# Recognizing a Glycine-Rich, Charged Site on Methyltransferase G

A surface made of glycine-rich loops and charged side chains poses a double problem. Glycine offers a partner little but backbone, so the fit must be close, while exposed arginines, lysines and glutamates are already well served by water. Such a site lies on ribosomal RNA small subunit methyltransferase G from Bifidobacteriaceae, the target here of a helical minibinder of 63 residues.

Target sequence: MTDELNGSPILNDVLGDALPMLEVFHAKLEREGEPRGLIGPRDVDIIWERHILNSAAIVPFIREATDGMRFKTVADVGSGGGFPGIVAAACLPDHEFTLIEPMERRVEWLEECVNEMGLENVTIIRARSEEVITSLRKDRSKHPYAVVTCRAVAPMTKLSGWTLPLLKPQGRLVALKGRSAPAEIEKAAKMIAKFKGVRPRVVEAPVGPGLESTHVVLVDKK

Starting binder: DDEEFQYQLYSFAGEDVVEELKEYYFGGNLSEKKRALARKEIAYAIKIMGITEEEFKERLKRL

Here is the predicted structure of the unmutated complex.
């Protein structure tokens, strides 16, 4: 299979210094992604655009949210095949990423990716998000995160409870969502407020020159 | 459980494909080309998840 963007100058334009690591990640996804259940069968020739560049679109929002902070901590909830967490970690070597993934075989995949890419800023936790939230509540030596990221693993009504409690005050949720995102944040308004989220909004984030934008949900923590 | 099913399905398929699978079973207005793609996605999903098509359909309905 041949990815439509292989050799495209778009890759370097968007990914810059992260490109060598992400070429390792792309090659692993191309060999193993679909048979291991990490990417769908429709995606096998569009991995760069659909998964990697799409994930990288959140990087500016993470950087903005952590600007000026001493400890730039990010939790990626439901990391799965590494989206957006692995991609964002490669793009932000000065940030500390925690990938929260409940499934054993997904954790094994993520560990393989981190090792093969040479990533040094990633910790992987095999857990459900609720377990990490409980751990933060019980152990005052543990600190909530400046940013929480995720890709569309649930409707915003459920996602709010899995993500917002991981955030420190003034932190930011940065979620990749689909075309239904505006309607979803309206439906989830009470749940967002319940978990101290404020200013829920959808932005269209560029993915690359000539490529379709993606939808990013931003929620600030009170 | 249904939250684990949702998590797993959305993580490899994405929102647009999941909506198409719902249309395949419950909506009824897909073109034959899209129906063929949906059948391929369903076959993939049940293989990866290790469940029957009947169980997949029931869980999808509850999403």
């Amino acid at each position: 299979m041949t990815d439509e963007l292989n050799g495209s100058p778009i890759l370097n334009d968007v990914l810059g210094d992260a490109l060598p690591m992400l070429e390792v990640f792309h090659a692993k996804l191309e060999r193993e992604g679909e048979p291991r259940g990490l990417i769908g069968p429709r995606d096998v020739d569009i991995i760069w655009e659909r998964h990697i560049l799409n994930s990288a679109a959140i990087v500016p929002f993470i950087r903005e949210a952590t600007d000026g902070m001493r400890f730039k901590t990010v939790a990626d909830v439901g990391s799965g095949g590494g989206f957006p967490g692995i991609v964002a970690a490669a793009c932000l070597p000065d940030h500390e990423f925690t990938l929260i993934e409940p499934m054993e075989r997904r954790v094994e995949w993520l560990e393989e990716c981190v090792n093969e890419m040479g990533l040094e800023n990633v910790t992987i936790i095999r857990a459900r998000s609720e377990e990490v939230i409980t751990s933060l509540r019980k152990d005052r030596s543990k600190h909530p995160y400046a940013v929480v990221t995720c890709r569309a693993v649930a409707p915003m009504t459920k996602l709010s409870g899995w993500t917002l409690p991981l955030l420190k005050p003034q932190g930011r949720l940065v979620a990749l969502k689909g075309r239904s995102a505006p309607a979803e944040i309206e439906k989830a308004a009470k749940m967002i407020a319940k978990f101290k989220g404020v200013r829920p909004r959808v932005v269209e984030a560029p993915v690359g020159p000539g490529l379709e934008s993606t939808h990013v949900v931003l929620v600030d923590k009170k | 459980d249904d939250e684990e099913f949702q998590y797993q399905l959305y993580s490899f398929a994405g929102e647009d494909v999941v909506e198409e699978l719902k249309e395949y079973y419950f909506g009824g207005n897909l073109s034959e080309k899209k129906r063929a793609l949906a059948r391929k996605e369903i076959a993939y999903a049940i293989k990866i998840m290790g469940i029957t098509e009947e169980e997949f359909k029931e869980r999808l309905k509850r999403l």

All structures are models, and the effects on binding are computed estimates that no experiment has tested.

In the starting model, binder Y7 on helix 1 lies against target G78, E101, P102, M103 and V153, hydrogen bonding to E101 and to the backbone of G78 and G80. Helix 2 presents acidic side chains to target K177, R179 and R42, and helix 3 covers the target segment from E34 to R42. Each variant is made from, and compared with, the parent sequence, meaning the best design so far.

## The polar margins of the site

With Q6M, in helix 1 of the binder, predicted affinity is essentially unchanged. Glutamine rests against target A154, whereas methionine also reaches P155, K158 and W162. Binder E3 gains a salt bridge to target K158, and binder Y10 meets target P155. The contacts do not explain why this broader footprint brings no benefit, and the mutation is not kept.

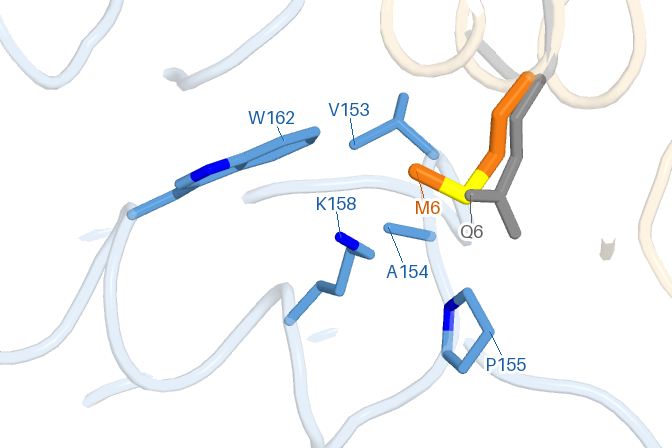
Q6M beside target A154, P155, K158 and W162, with the old side chain in gray, the new one in orange and target residues in blue. Only one of the repeated predictions is pictured each time, with dashes for its possible hydrogen bonds; the text goes by what most predictions agree on, which may be fewer bonds.

The pair E20K and K40R lowers predicted affinity. In the parent sequence, E20 on helix 2 forms a salt bridge with target R42, while K40 on helix 3 only grazes target P41. The variant cannot be placed reliably on the target. Putting a positive charge opposite an arginine is a plausible cause, although the two mutations cannot be separated.

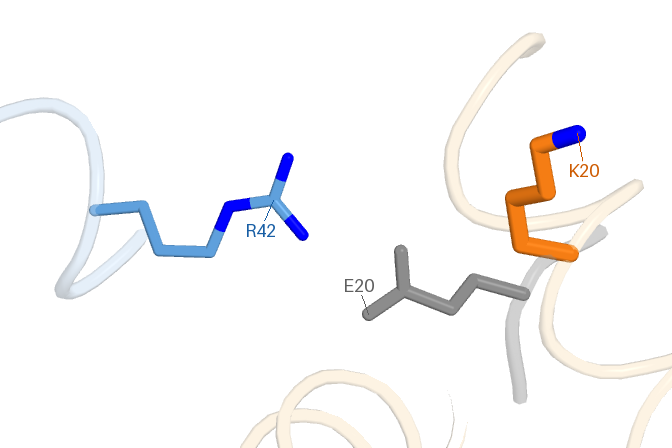
Binder mutation E20K and target R42.

Predicted affinity also falls when E3A accompanies E15Q. Both remove a negative charge that lies near another: binder E3 is close to target E130, and binder E15 to target E184. Yet A3 makes no lasting contact, and Q15 exchanges a salt bridge to target K177 and contacts with A152 and G178 for hydrogen bonds to S180 and E184. Binder Q6 also leaves target A154. These losses may outweigh any relief of repulsion.

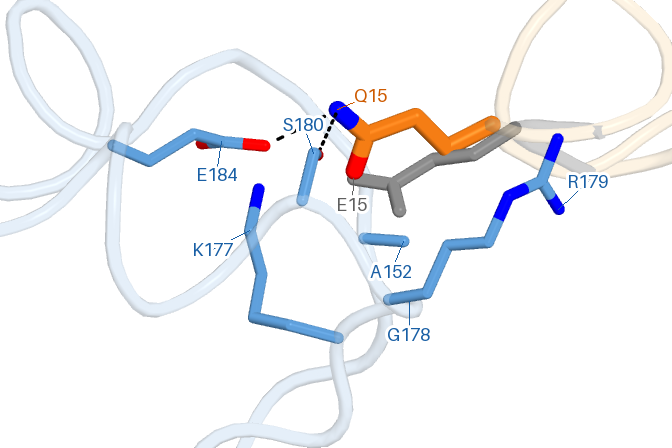
Binder mutation E15Q among target A152, K177, G178, S180 and E184.

## Helix 3 and the arginine-bearing edges

A variant carrying Q6L and Y44Q shows a fall in predicted affinity. Binder Y44, on helix 3, ordinarily lays its ring against target E34 and P41 and hydrogen bonds to the backbone of E34 and I39. Glutamine can hydrogen bond but lacks that broad face. Lost packing is only a possibility, since the variant yields no dependable binding geometry and also alters the residue facing target A154.

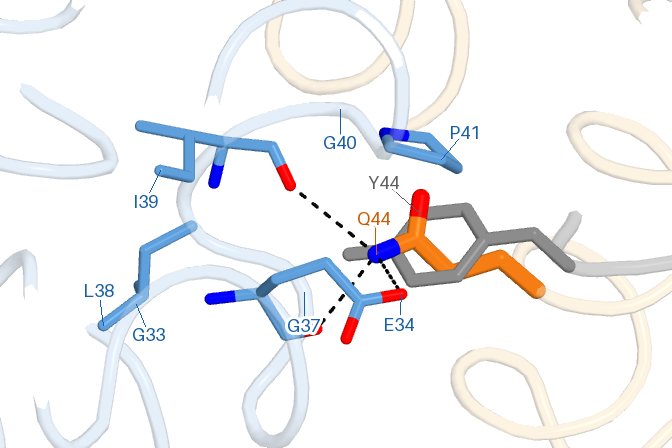
Binder mutation Y44Q beside target E34, G37, I39 and P41.

When A13L and E41D are introduced together, predicted affinity rises. At the end of helix 1, L13 brushes target G40 and P41, where alanine has no stable contact. On helix 3, D41 preserves the salt bridge and packing with target R42 but, being one methylene shorter, no longer rests on P41. The shorter acid may hold the same charge pair with less flexibility to surrender. Both mutations enter the parent sequence.

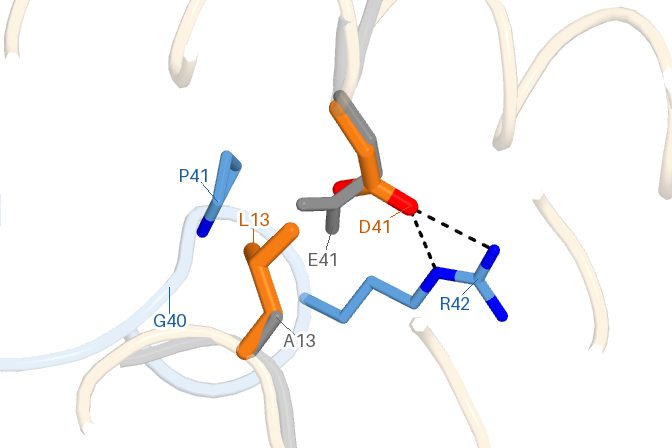
Binder mutations E41D and A13L around target G40, P41 and R42.

K47R, farther along helix 3, leaves predicted affinity about level. Lysine has no persistent partner here, and arginine just reaches target E34 and P35 without forming a salt bridge. So glancing an encounter apparently adds little, and the binder keeps K47.

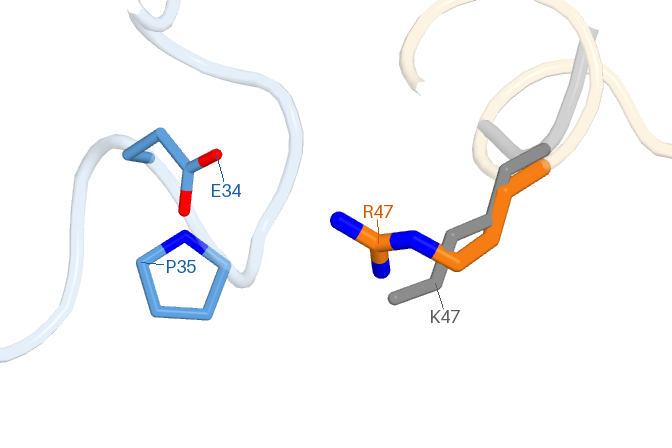
Binder mutation K47R near target E34 and P35.

Combining E3Q with A38E makes predicted affinity fall sharply. In the current parent sequence, E3 forms a salt bridge with target K158 despite the nearby E130. Glutamine gives this up and lies against target W162. Binder position 38, on helix 3, skims target R42 as either alanine or glutamate. The lost charge pair is the more visible explanation, but a cost from A38E cannot be excluded.

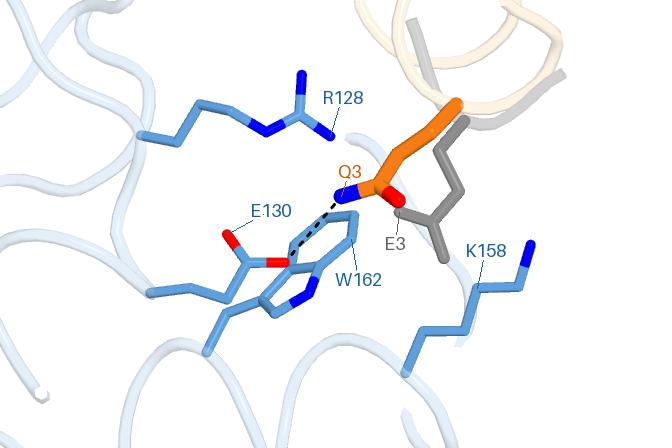
Binder mutation E3Q with target R128, E130, K158 and W162.

The reversion D41E, made with L13 still in place, produces a large fall in predicted affinity. Glutamate maintains the salt bridge to target R42 and regains contact with P41, so the less favored residue actually touches more of the target. This variant isolates the value of aspartate in this background, and suggests that the reach of the acid matters as well as its charge. The separate contribution of binder L13 remains unknown.

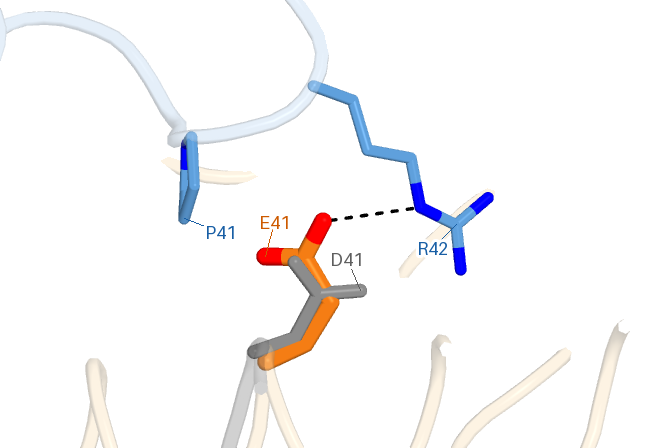
Binder mutation D41E against target P41 and R42.

Predicted affinity falls with I48F, also on helix 3. Isoleucine sits on target G37, and phenylalanine extends that contact to P35 and R36. The added contacts do not account for the loss, though a rigid ring may be harder to accommodate against this stretch of backbone.

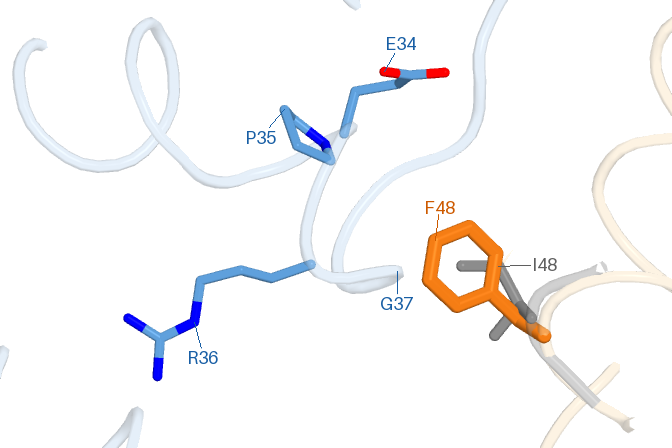
Binder mutation I48F beside target P35, R36 and G37.

A36E makes no appreciable difference to predicted affinity. Neither side chain at this helix 3 position engages the target consistently, which probably explains the tolerance, even though binder D41 loses its packing against target R42. Alanine is retained.

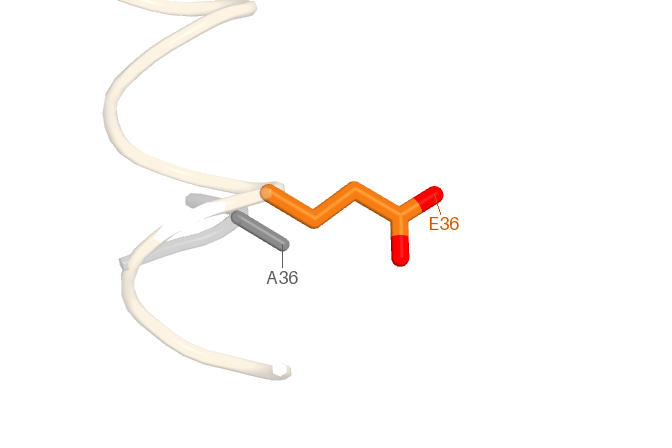
Binder mutation A36E, with no target residue near enough to be drawn.

## The target's G37 to G40 loop and its neighbors

With F12M, near the end of binder helix 1, predicted affinity rises. Both residues form a main-chain hydrogen bond with the backbone of target G40, but methionine also settles against G37. Its flexible, unbranched side chain may follow the contour of a glycine-rich loop more closely than a phenyl ring can. M12 is carried forward.

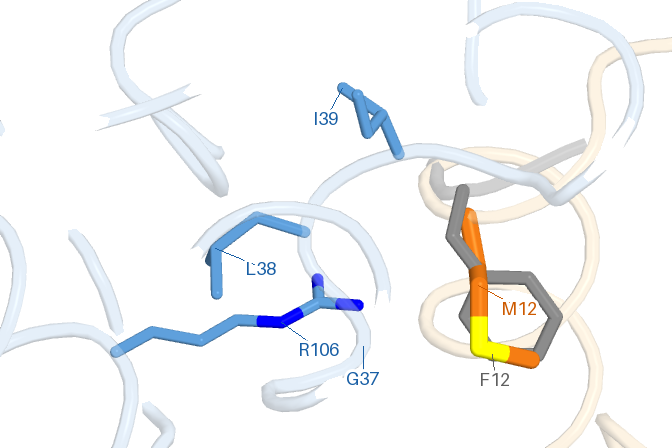
Binder mutation F12M with target G37, L38, I39 and R106.

M12I together with R35K brings predicted affinity down. Isoleucine keeps the backbone bond to target G40 but loses G37. Elsewhere, binder Y7 loses its hydrogen bond to target G78, and binder Y44 its packing against G40. Binder position 35 has no regular target contact in either form, so suspicion falls on isoleucine's shorter, branched shape, although that mutation is not isolated.

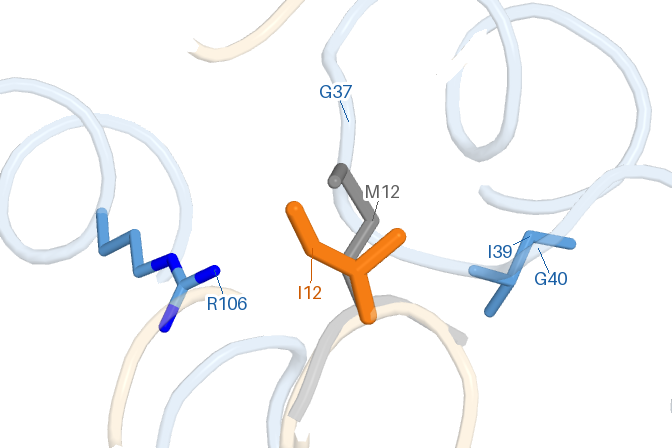
Binder mutation M12I near target G37, I39, G40 and R106.

For the helix 3 pair K40N and Y44F, predicted affinity rises. Binder N40 makes only a light contact with target P41, where lysine now has no consistent one. Without the hydroxyl, F44 gives up hydrogen bonds to the backbone of target E34 and I39, but it keeps its packing against E34, G40 and P41 and adds G37. Close seating of the ring may be worth more than polar bonds that must compete with water. The gain belongs to the pair, and both join the parent sequence.

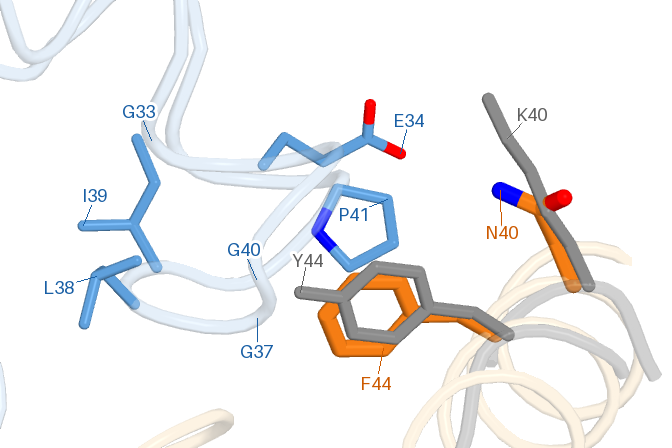
Binder mutations Y44F and K40N along target E34, G37, I39, G40 and P41.

Predicted affinity drops steeply in the variant with L13F and E20Y. Tyrosine replaces the salt bridge to target R42 with a hydrogen bond, while F13 grazes target P41 and no longer G40. Other binder residues lose their packing: M12 with target G37, V17 with R42, and F44 with G40. The missing charge, the added bulk or both may unsettle the fit along this segment.

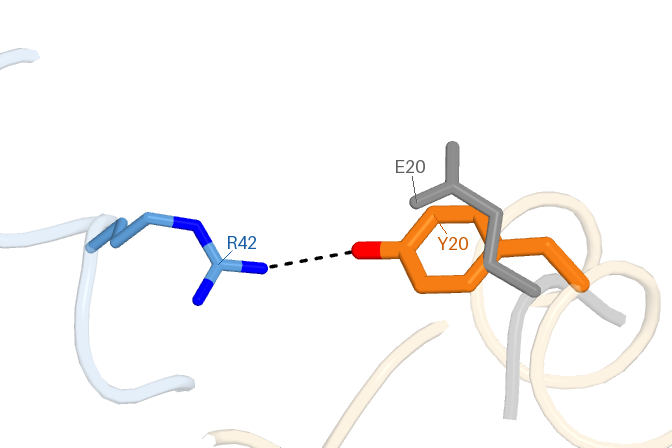
Binder mutation E20Y opposite target R42.

M12T paired with A38E causes another large fall in predicted affinity. Threonine retains the main-chain bond to target G40, touches I39, and hydrogen bonds to R106 and the G37 backbone, but methionine's packing on G37 is gone. The new polar bonds may not repay the cost of shedding water. Binder E38 again only skims target R42, yet both variants containing it fare badly, so it may share the blame.

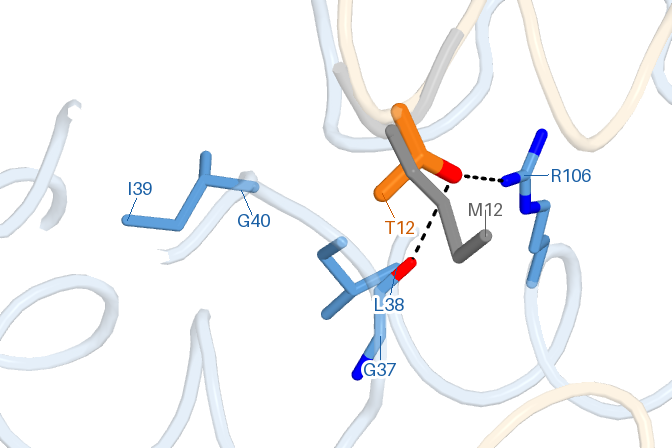
Binder mutation M12T among target G37, I39, G40 and R106.

When M12Y is combined with F44W, predicted affinity falls markedly. Binder Y12 preserves the contacts with target G37 and G40 and adds R106. Binder W44 adds hydrogen bonding to target E34 and packing against I39. Meanwhile, binder Y7 loses its hydrogen bond to the backbone of target G80. One reading is that the larger rings gain local contacts by shifting the binder from its preferred seat.

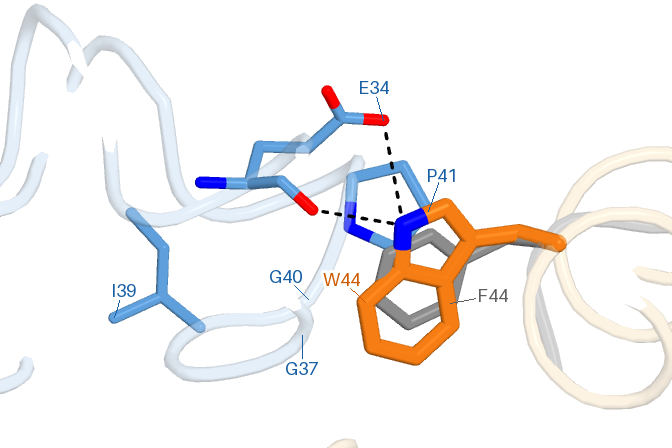
Binder mutation F44W against target E34, G37, I39, G40 and P41.

M12R with E20K sends predicted affinity far below that of the parent sequence. No trustworthy arrangement of the complex emerges, so the explanation rests on the former contacts. Arginine would bring positive charge to the spot by target G37, near R106, and lysine would turn the attraction to target R42 into repulsion. Both variants containing E20K lack a reliable placement, which is consistent with a need for the acid.

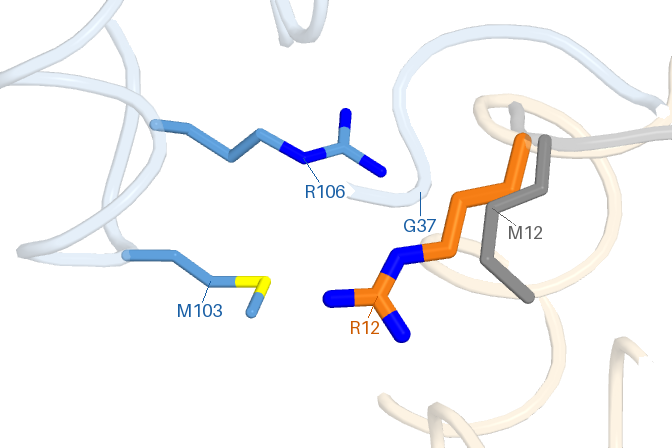
Binder mutation M12R with target G37, M103 and R106.

## The interface as a whole

The best design is the variant that adds K40N and Y44F to the retained A13L, E41D and F12M. Its predicted affinity is far above that of the starting binder, and its interface is modeled with confidence.

Final binder: DDEEFQYQLYSMLGEDVVEELKEYYFGGNLSEKKRALARNDIAFAIKIMGITEEEFKERLKRL

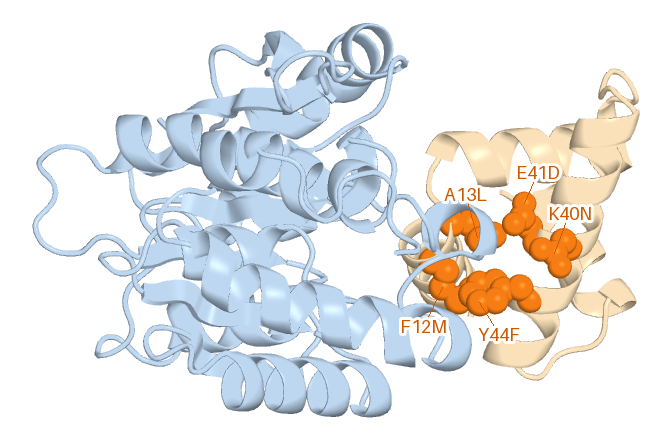
The final complex, with the target in pale blue, the binder in pale orange and side chains that differ from the start as orange spheres.

The predictions favor a binder that covers the target's G37 to P41 segment with nonpolar side chains of well-matched size: methionine at binder position 12, phenylalanine at 44 (tested alongside N40) and isoleucine at 48. On helix 1, Y7 appears to anchor the complex at target G78, G80 and E101, supported by binder Q8, Y10 and S11. None of these four is varied, so their role is inferred from structure alone.

Around this center, the predictions favor acids facing the target's basic residues. Binder E3 pairs with target R128 and K158, D16 with R179, and both E20 and D41 with R42, against which binder V17 and L37 also pack. At position 41, the shorter acid is strongly preferred.

The models disfavor phenylalanine at binder position 48. On the less certain evidence of paired mutations, they also argue against removing or reversing the interface acids, placing glutamate at 38, using branched, polar or charged residues at 12, and enlarging 13 or 44. On this surface, additional contacts alone do not raise predicted affinity; what appears to count is a side chain of suitable length, shape and charge.